# Mutating a nanobody against an ATPase N-terminal domain

The target is the ATPase F1/V1/A1 complex alpha/beta subunit N-terminal domain-containing protein from an Armatimonadota bacterium.

Target sequence: MVVGKIWRISGPLVIAENMKGAQVYEVVEVGDEALIGEIIGLEGDRAIIQVYEDTGGLTVGEKVVGTGKPLLPY

Starting nanobody, numbered sequentially along the chain: QVQLQESGGGLVQAGGSLRLSCAASGSSVSFDLMGWYRQAPGKQRELVAVIFGSLRVYADSVKGRFTISRDNAKNTVYLQMDSLRPEDTAVYYCNAMADDDEQPEYWGQGTQVTVSS

All structures here are computed, so every effect on binding is a prediction rather than a measurement.

## 1. Positions 52, 97 and 105

With the starting nanobody as the reference, what does Phe52Asn/Met97Leu/Glu105Asp do to the strength of the complex? It is predicted to weaken it. In the reference, CDR2's Phe52 rests against target Trp7, Ile15, Glu43 and Ile48, while in CDR3, Met97 touches target Arg8 and Glu105 hydrogen-bonds to target Ser10. The variant has no reliable pose, and we cannot yet separate its mutations.

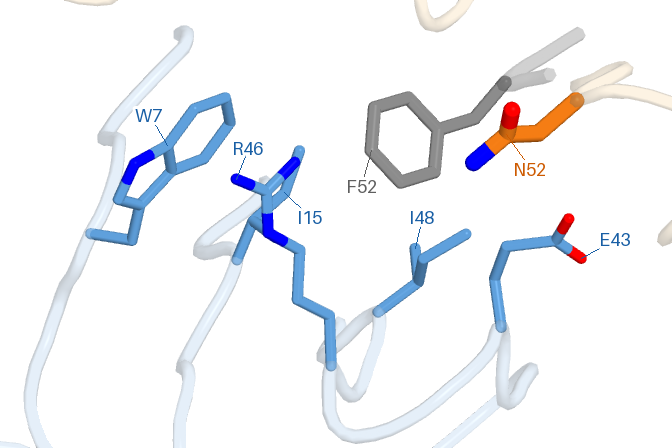
Phe52Asn near target Trp7, Ile15, Glu43 and Ile48, with the old side chain gray, the new one orange and target residues blue. Dashes in these pictures mark polar contacts in a single prediction; the discussion ignores those that don't recur across predictions.

## 2. Position 52

Can you tell whether Phe52Asn alone affects binding? It seems to: predicted binding weakens, again without a trustworthy pose. A small, polar amide probably cannot replace an aromatic ring on this largely hydrophobic patch.

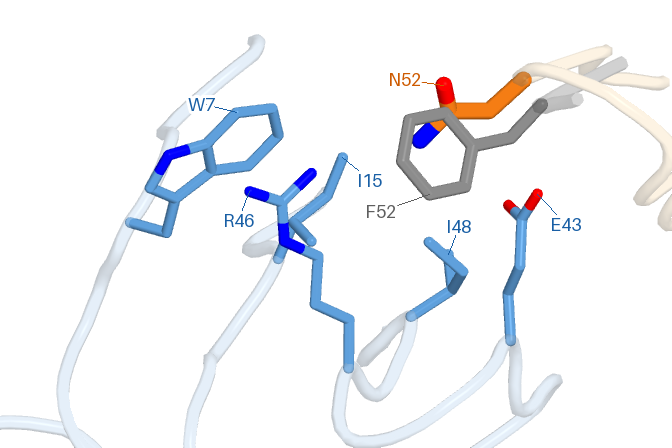
Phe52Asn beside target Trp7, Ile15, Glu43 and Ile48.

## 3. Positions 33, 97 and 105

What is Leu33Met/Met97Leu/Glu105Asp likely to do to binding? Enhance it, the prediction says. In CDR1, Leu33 touches target Ile15, whereas the longer Met33 also reaches Leu13. Leu97 contacts target Ser10 as well as Arg8, and Asp105 keeps its bond to Ser10 while adding one to the target's Gly11 backbone.

These gains may outweigh losses elsewhere, including the bond from binder Tyr37 to the target's Ser10 backbone. No single mutation can take the credit, and the trio becomes the reference.

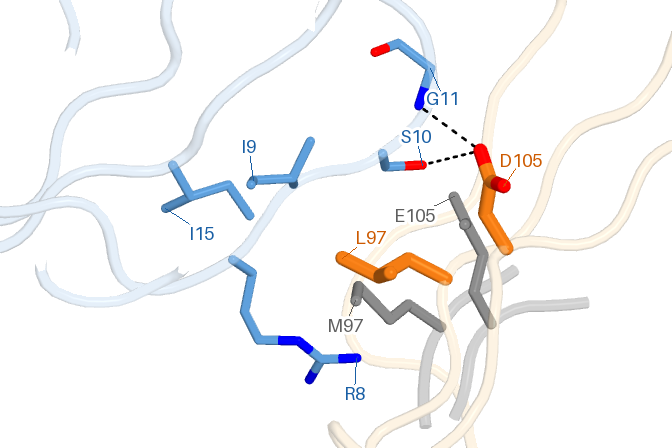
Met97Leu and Glu105Asp along target Arg8, Ser10 and Gly11.

## 4. Position 52

What is the binding outcome of Phe52Asn in this new background? A large predicted reduction. The ring's contacts give way to an uncertain pose, suggesting that the additions around target Leu13 and Ser10 cannot substitute for them. The reference stands.

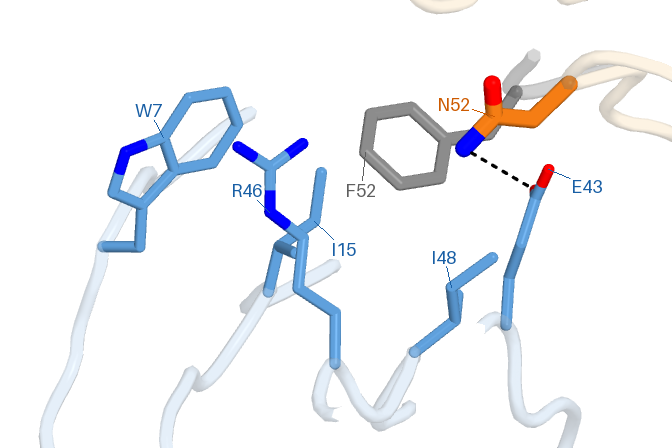
Phe52Asn with target Trp7, Ile15, Glu43 and Ile48.

## 5. Positions 32, 33 and 105

What does Asp32Ile/Met33Leu/Asp105Glu do to the complex? It weakens it in the model. CDR1's Asp32 forms a salt bridge with target Arg8, while Ile32 leans on Trp7 instead. Leu33 misses target Leu13 and only grazes Ile15. Glu105 keeps the hydrogen bonds to target Ser10 and Gly11 but fits less closely against Ser10. Any of these changes could contribute, and none is kept.

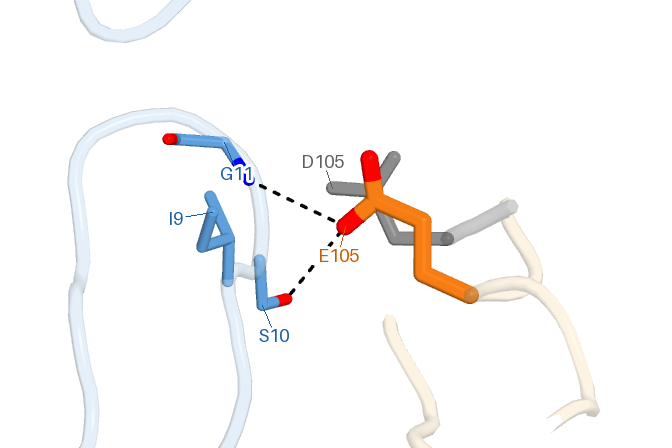
Asp105Glu beside target Ile9, Ser10 and Gly11.

## 6. Position 100

Does Asp100Lys affect how the nanobody binds? It doesn't appear to in the prediction. Asp100 in CDR3 only brushes target Arg8. Lys100 makes a backbone hydrogen bond with that arginine, while binder Asp101 loses contact with it. A backbone bond needs no particular side chain, which may explain why reversing the charge matters so little. We keep Asp100.

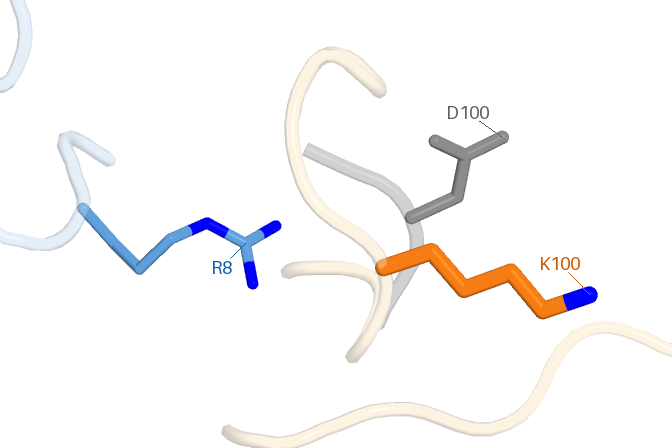
Asp100Lys near target Arg8.

## 7. Positions 32, 33 and 55

What should we expect of Asp32Phe/Met33Ile/Leu55Arg? Much weaker predicted binding, so the reference stays. Along with the Asp32 salt bridge and the Met33 side chain, this variant gives up CDR2's Leu55, which lies against target Gly41, Leu42, Glu43 and Ile48. Charged arginine may suit that spot poorly, but without a dependable pose we cannot assign the cause.

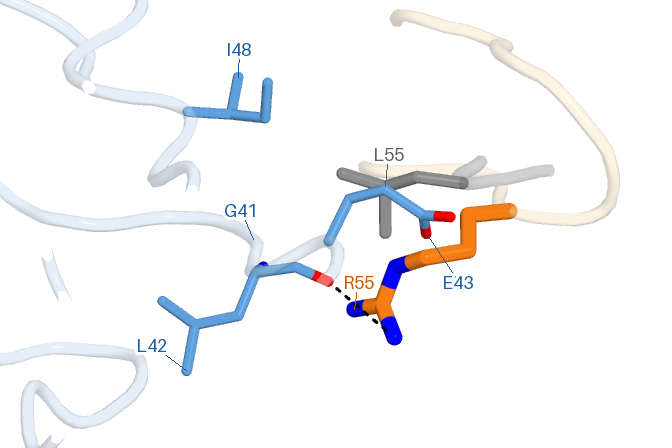
Leu55Arg near target Gly41, Leu42, Glu43 and Ile48.

## 8. Positions 32 and 53

What is the outcome of Asp32Ser/Gly53Glu? A predicted improvement. Ser32 gives up the salt bridge and scarcely reaches target Arg8. In CDR2, Gly53 hardly meets target Glu43, whereas Glu53 presses against it despite their like charges. Framework Leu47 also regains contact with target Leu13.

Added packing may outweigh the electrostatic cost, though the contacts do not fully explain the result. Both mutations enter the reference.

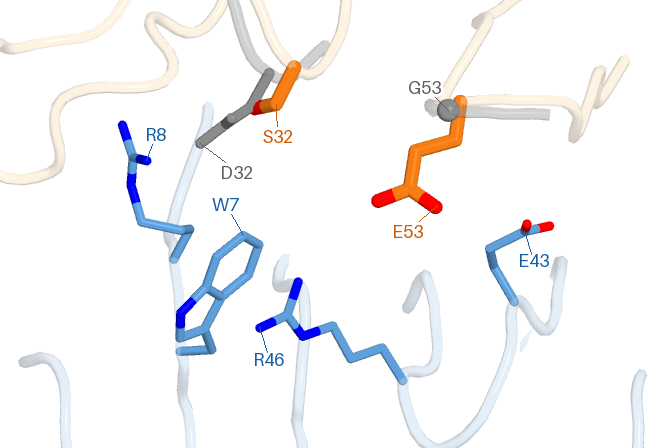
Gly53Glu and Asp32Ser with target Trp7, Arg8, Glu43 and Arg46.

## 9. Position 33

What does Met33Val do to the strength of the complex? It is predicted to weaken it greatly. Methionine spans target Leu13 and Ile15, but valine only skims Ile15. Binder Tyr37, Leu47 and Val50 all lose Leu13 too. A short, branched side chain seems unable to hold this hydrophobic cluster together, so Met33 stays.

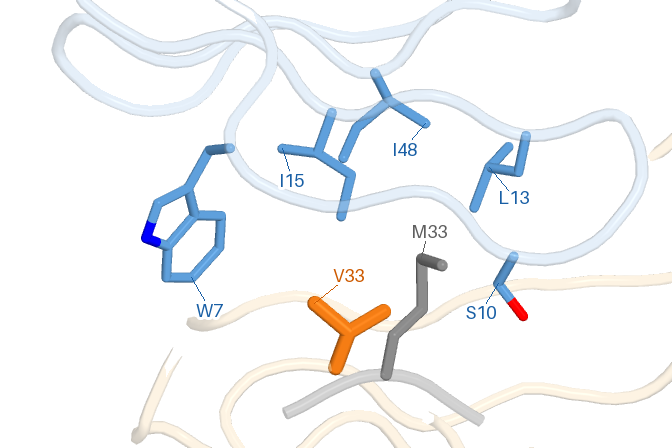
Met33Val facing target Leu13 and Ile15.

## 10. Position 98

Can you tell whether Ala98Pro affects binding? It seems to: modelled binding improves. Both CDR3 residues make a backbone hydrogen bond with target Arg8, so the contacts offer no explanation. Proline restricts backbone motion and may hold the loop in a suitable shape. Pro98 joins the reference.

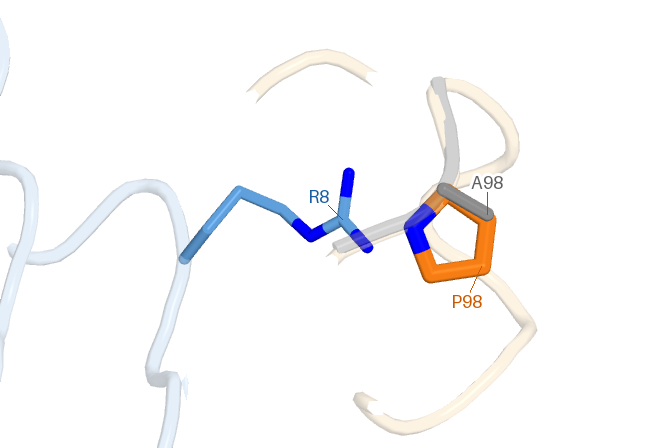
Ala98Pro beside target Arg8.

## 11. Position 52

With Pro98 in place, what is Phe52Asn likely to do to binding? Diminish it sharply, by prediction. Asn52 hydrogen-bonds to target Glu43, but the ring's packing disappears, and binder Met33 loses target Leu13 and Ile15. The polar bond apparently repays little of that loss, and Phe52 stays.

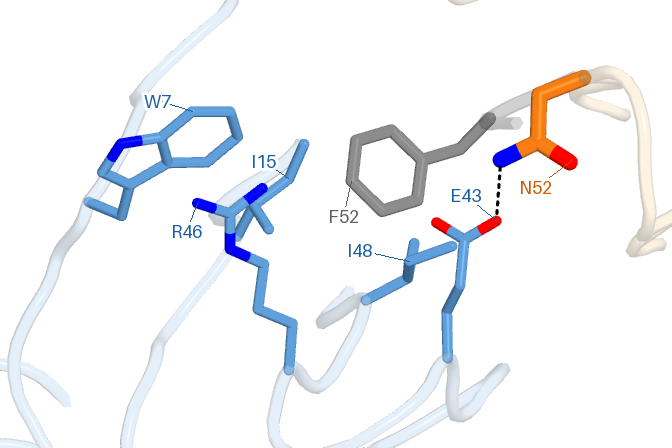
Phe52Asn among target Trp7, Ile15, Glu43 and Ile48.

## 12. Positions 50, 52 and 53

What comes of Val50Tyr/Phe52Trp/Glu53Arg? A large drop in predicted binding, with no settled pose. In the current reference, Val50 touches target Leu13, Phe52 covers its usual patch, and Glu53 forms a salt bridge with target Arg46. Larger rings may crowd the interface, and Arg53 could repel Arg46, but these possibilities remain unseparated. Nothing carries forward.

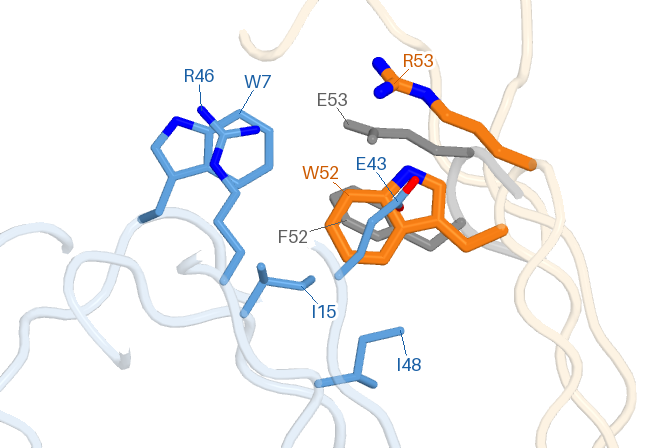
Phe52Trp and Glu53Arg near target Trp7, Ile15, Glu43 and Arg46.

## 13. Position 31

What does Phe31Lys do to the complex? It greatly weakens it in the model. Neither CDR1 residue touches the target steadily, yet binder Phe52 loses target Trp7 and Ile15, and binder Val50 loses target Leu13, while other contacts form. The effect looks indirect, perhaps through loop shape. We keep Phe31.

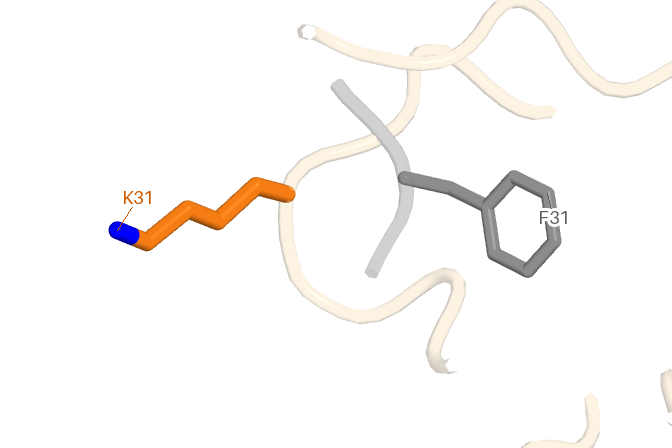
Phe31Lys with the old binder laid onto the new pose and no target residue close enough to draw.

## 14. Positions 28, 52 and 104

Does Ser28Asp/Phe52Asn/Pro104Arg affect binding? It seems to: predicted binding falls steeply, and the pose is unresolved. Ser28 in CDR1 and Pro104 in CDR3 have no lasting target contacts, so losing the Phe52 ring is a plausible, though unisolated, cause. The reference holds.

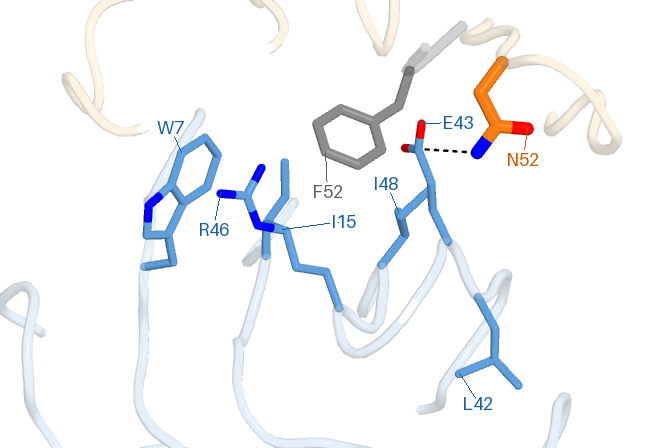
Phe52Asn near target Trp7, Ile15, Leu42, Glu43 and Ile48.

## 15. Positions 31, 52 and 104

What is Phe31Lys/Phe52Asn/Pro104Arg likely to do? Nothing notable to predicted binding. Lys31 makes no steady contact, Asn52 trades the ring's packing for a hydrogen bond to target Glu43, and Arg104 just brushes target Arg8. Binder Met33 and Val50 lose target Leu13, while binder Leu47 gains target Ile40 and Gln50.

Phe31Lys and Phe52Asn are each predicted to be very costly alone, so their effects evidently do not add. A shifted fit may compensate, but the reference is unchanged.

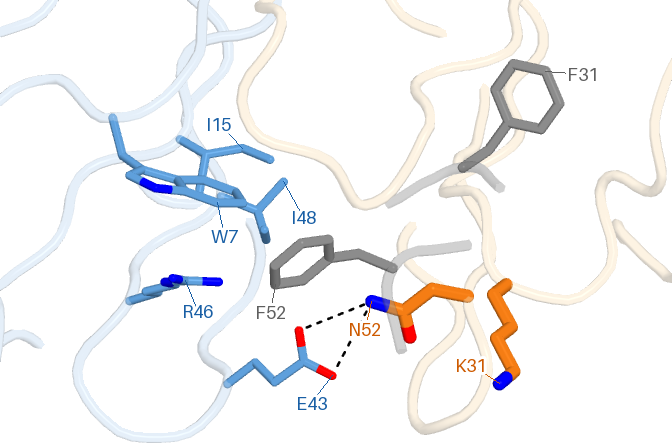
Phe52Asn and Phe31Lys with target Trp7, Ile15, Glu43 and Ile48.

## 16. Positions 52 and 104

What is the binding outcome of Phe52Asn/Pro104Arg? A large predicted reduction, with no credible pose, and we keep neither mutation. Arg104 alone does not make up for the missing ring. The previous variant differs only by Lys31, which therefore seems necessary for that compensation, although it has no steady contact to show why.

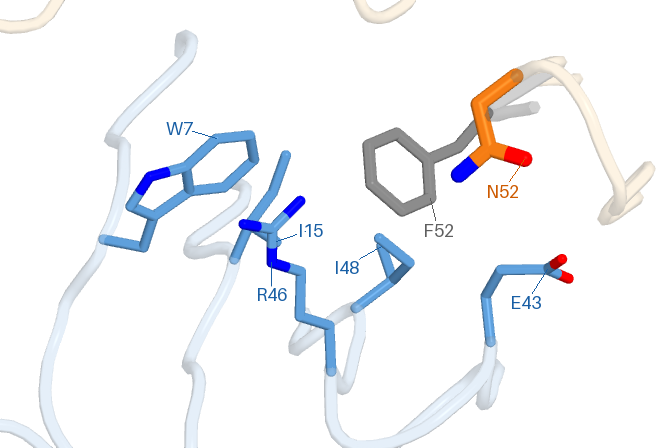
Phe52Asn, with the variant laid onto the earlier design's pose, near target Trp7, Ile15, Glu43 and Ile48.

## 17. Positions 33, 52 and 55

What does Met33Leu/Phe52Ile/Leu55Asn do to the strength of the complex? It is predicted to weaken it greatly, leaving the pose uncertain. The variant shortens the side chain reaching target Leu13, removes the ring beside Trp7, and puts a polar amide where leucine meets target Gly41 and Leu42. Lost hydrophobic coverage is a reasonable inference, though the individual costs are unknown. The reference stays.

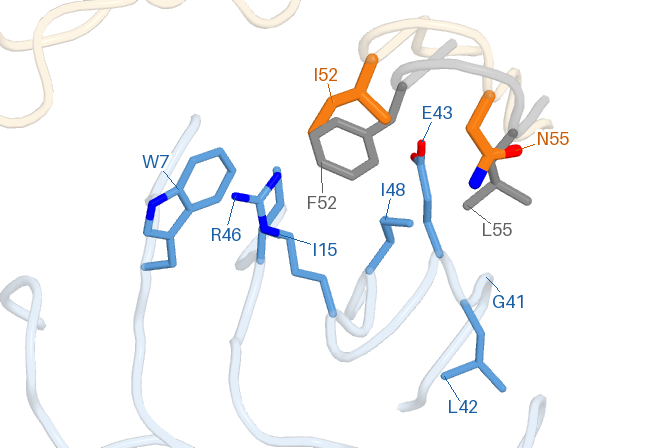
Phe52Ile and Leu55Asn near target Trp7, Ile15, Gly41, Leu42 and Ile48.

## What this target wants from a binder

The best design is variant 10, carrying Asp32Ser/Leu33Met/Gly53Glu/Met97Leu/Ala98Pro/Glu105Asp. It is predicted to bind far better than the start, with moderate confidence in its interface.

Final sequence: QVQLQESGGGLVQAGGSLRLSCAASGSSVSFSMMGWYRQAPGKQRELVAVIFESLRVYADSVKGRFTISRDNAKNTVYLQMDSLRPEDTAVYYCNALPDDDEQPDYWGQGTQVTVSS

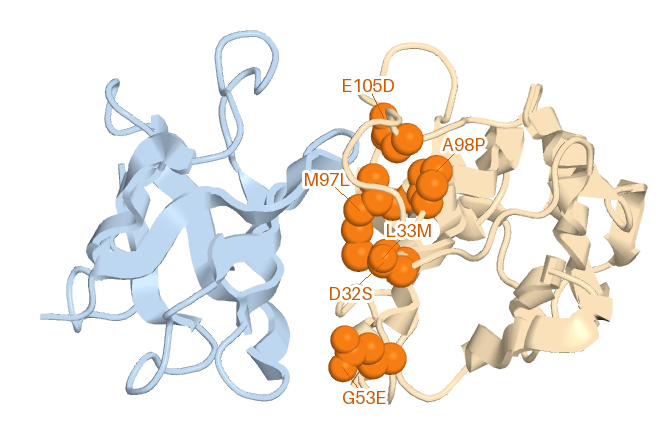
The whole final complex, with the target pale blue, the binder pale orange and side chains that differ from the start as orange spheres.

The predictions favor hydrophobic coverage of the target's strands: aromatic Phe52 over target Trp7, Ile15 and Ile48, and long, flexible Met33 across target Leu13 and Ile15. Binder Tyr37, Leu47 and Val50 also gather around Leu13, while binder Leu55 and Val57 cover target Ile40 through Glu43.

Along target Arg8 through Gly11, they favor a hydrogen-bonding CDR3. Pro98 and its neighbors make backbone bonds with Arg8, Leu97 adds nonpolar contact, and Asn95 and Asp105 bond to Ser10. Binder Glu53 pairs with target Arg46, though its benefit is never separated from that of Ser32. The salt bridge from binder position 32 appears dispensable, and position 100 tolerates either charge.

The predictions argue against valine at 33, and against asparagine at 52 or lysine at 31, which break even only when combined with each other and Arg104. Even a residue that makes no steady contact with the target may help hold the interface in place.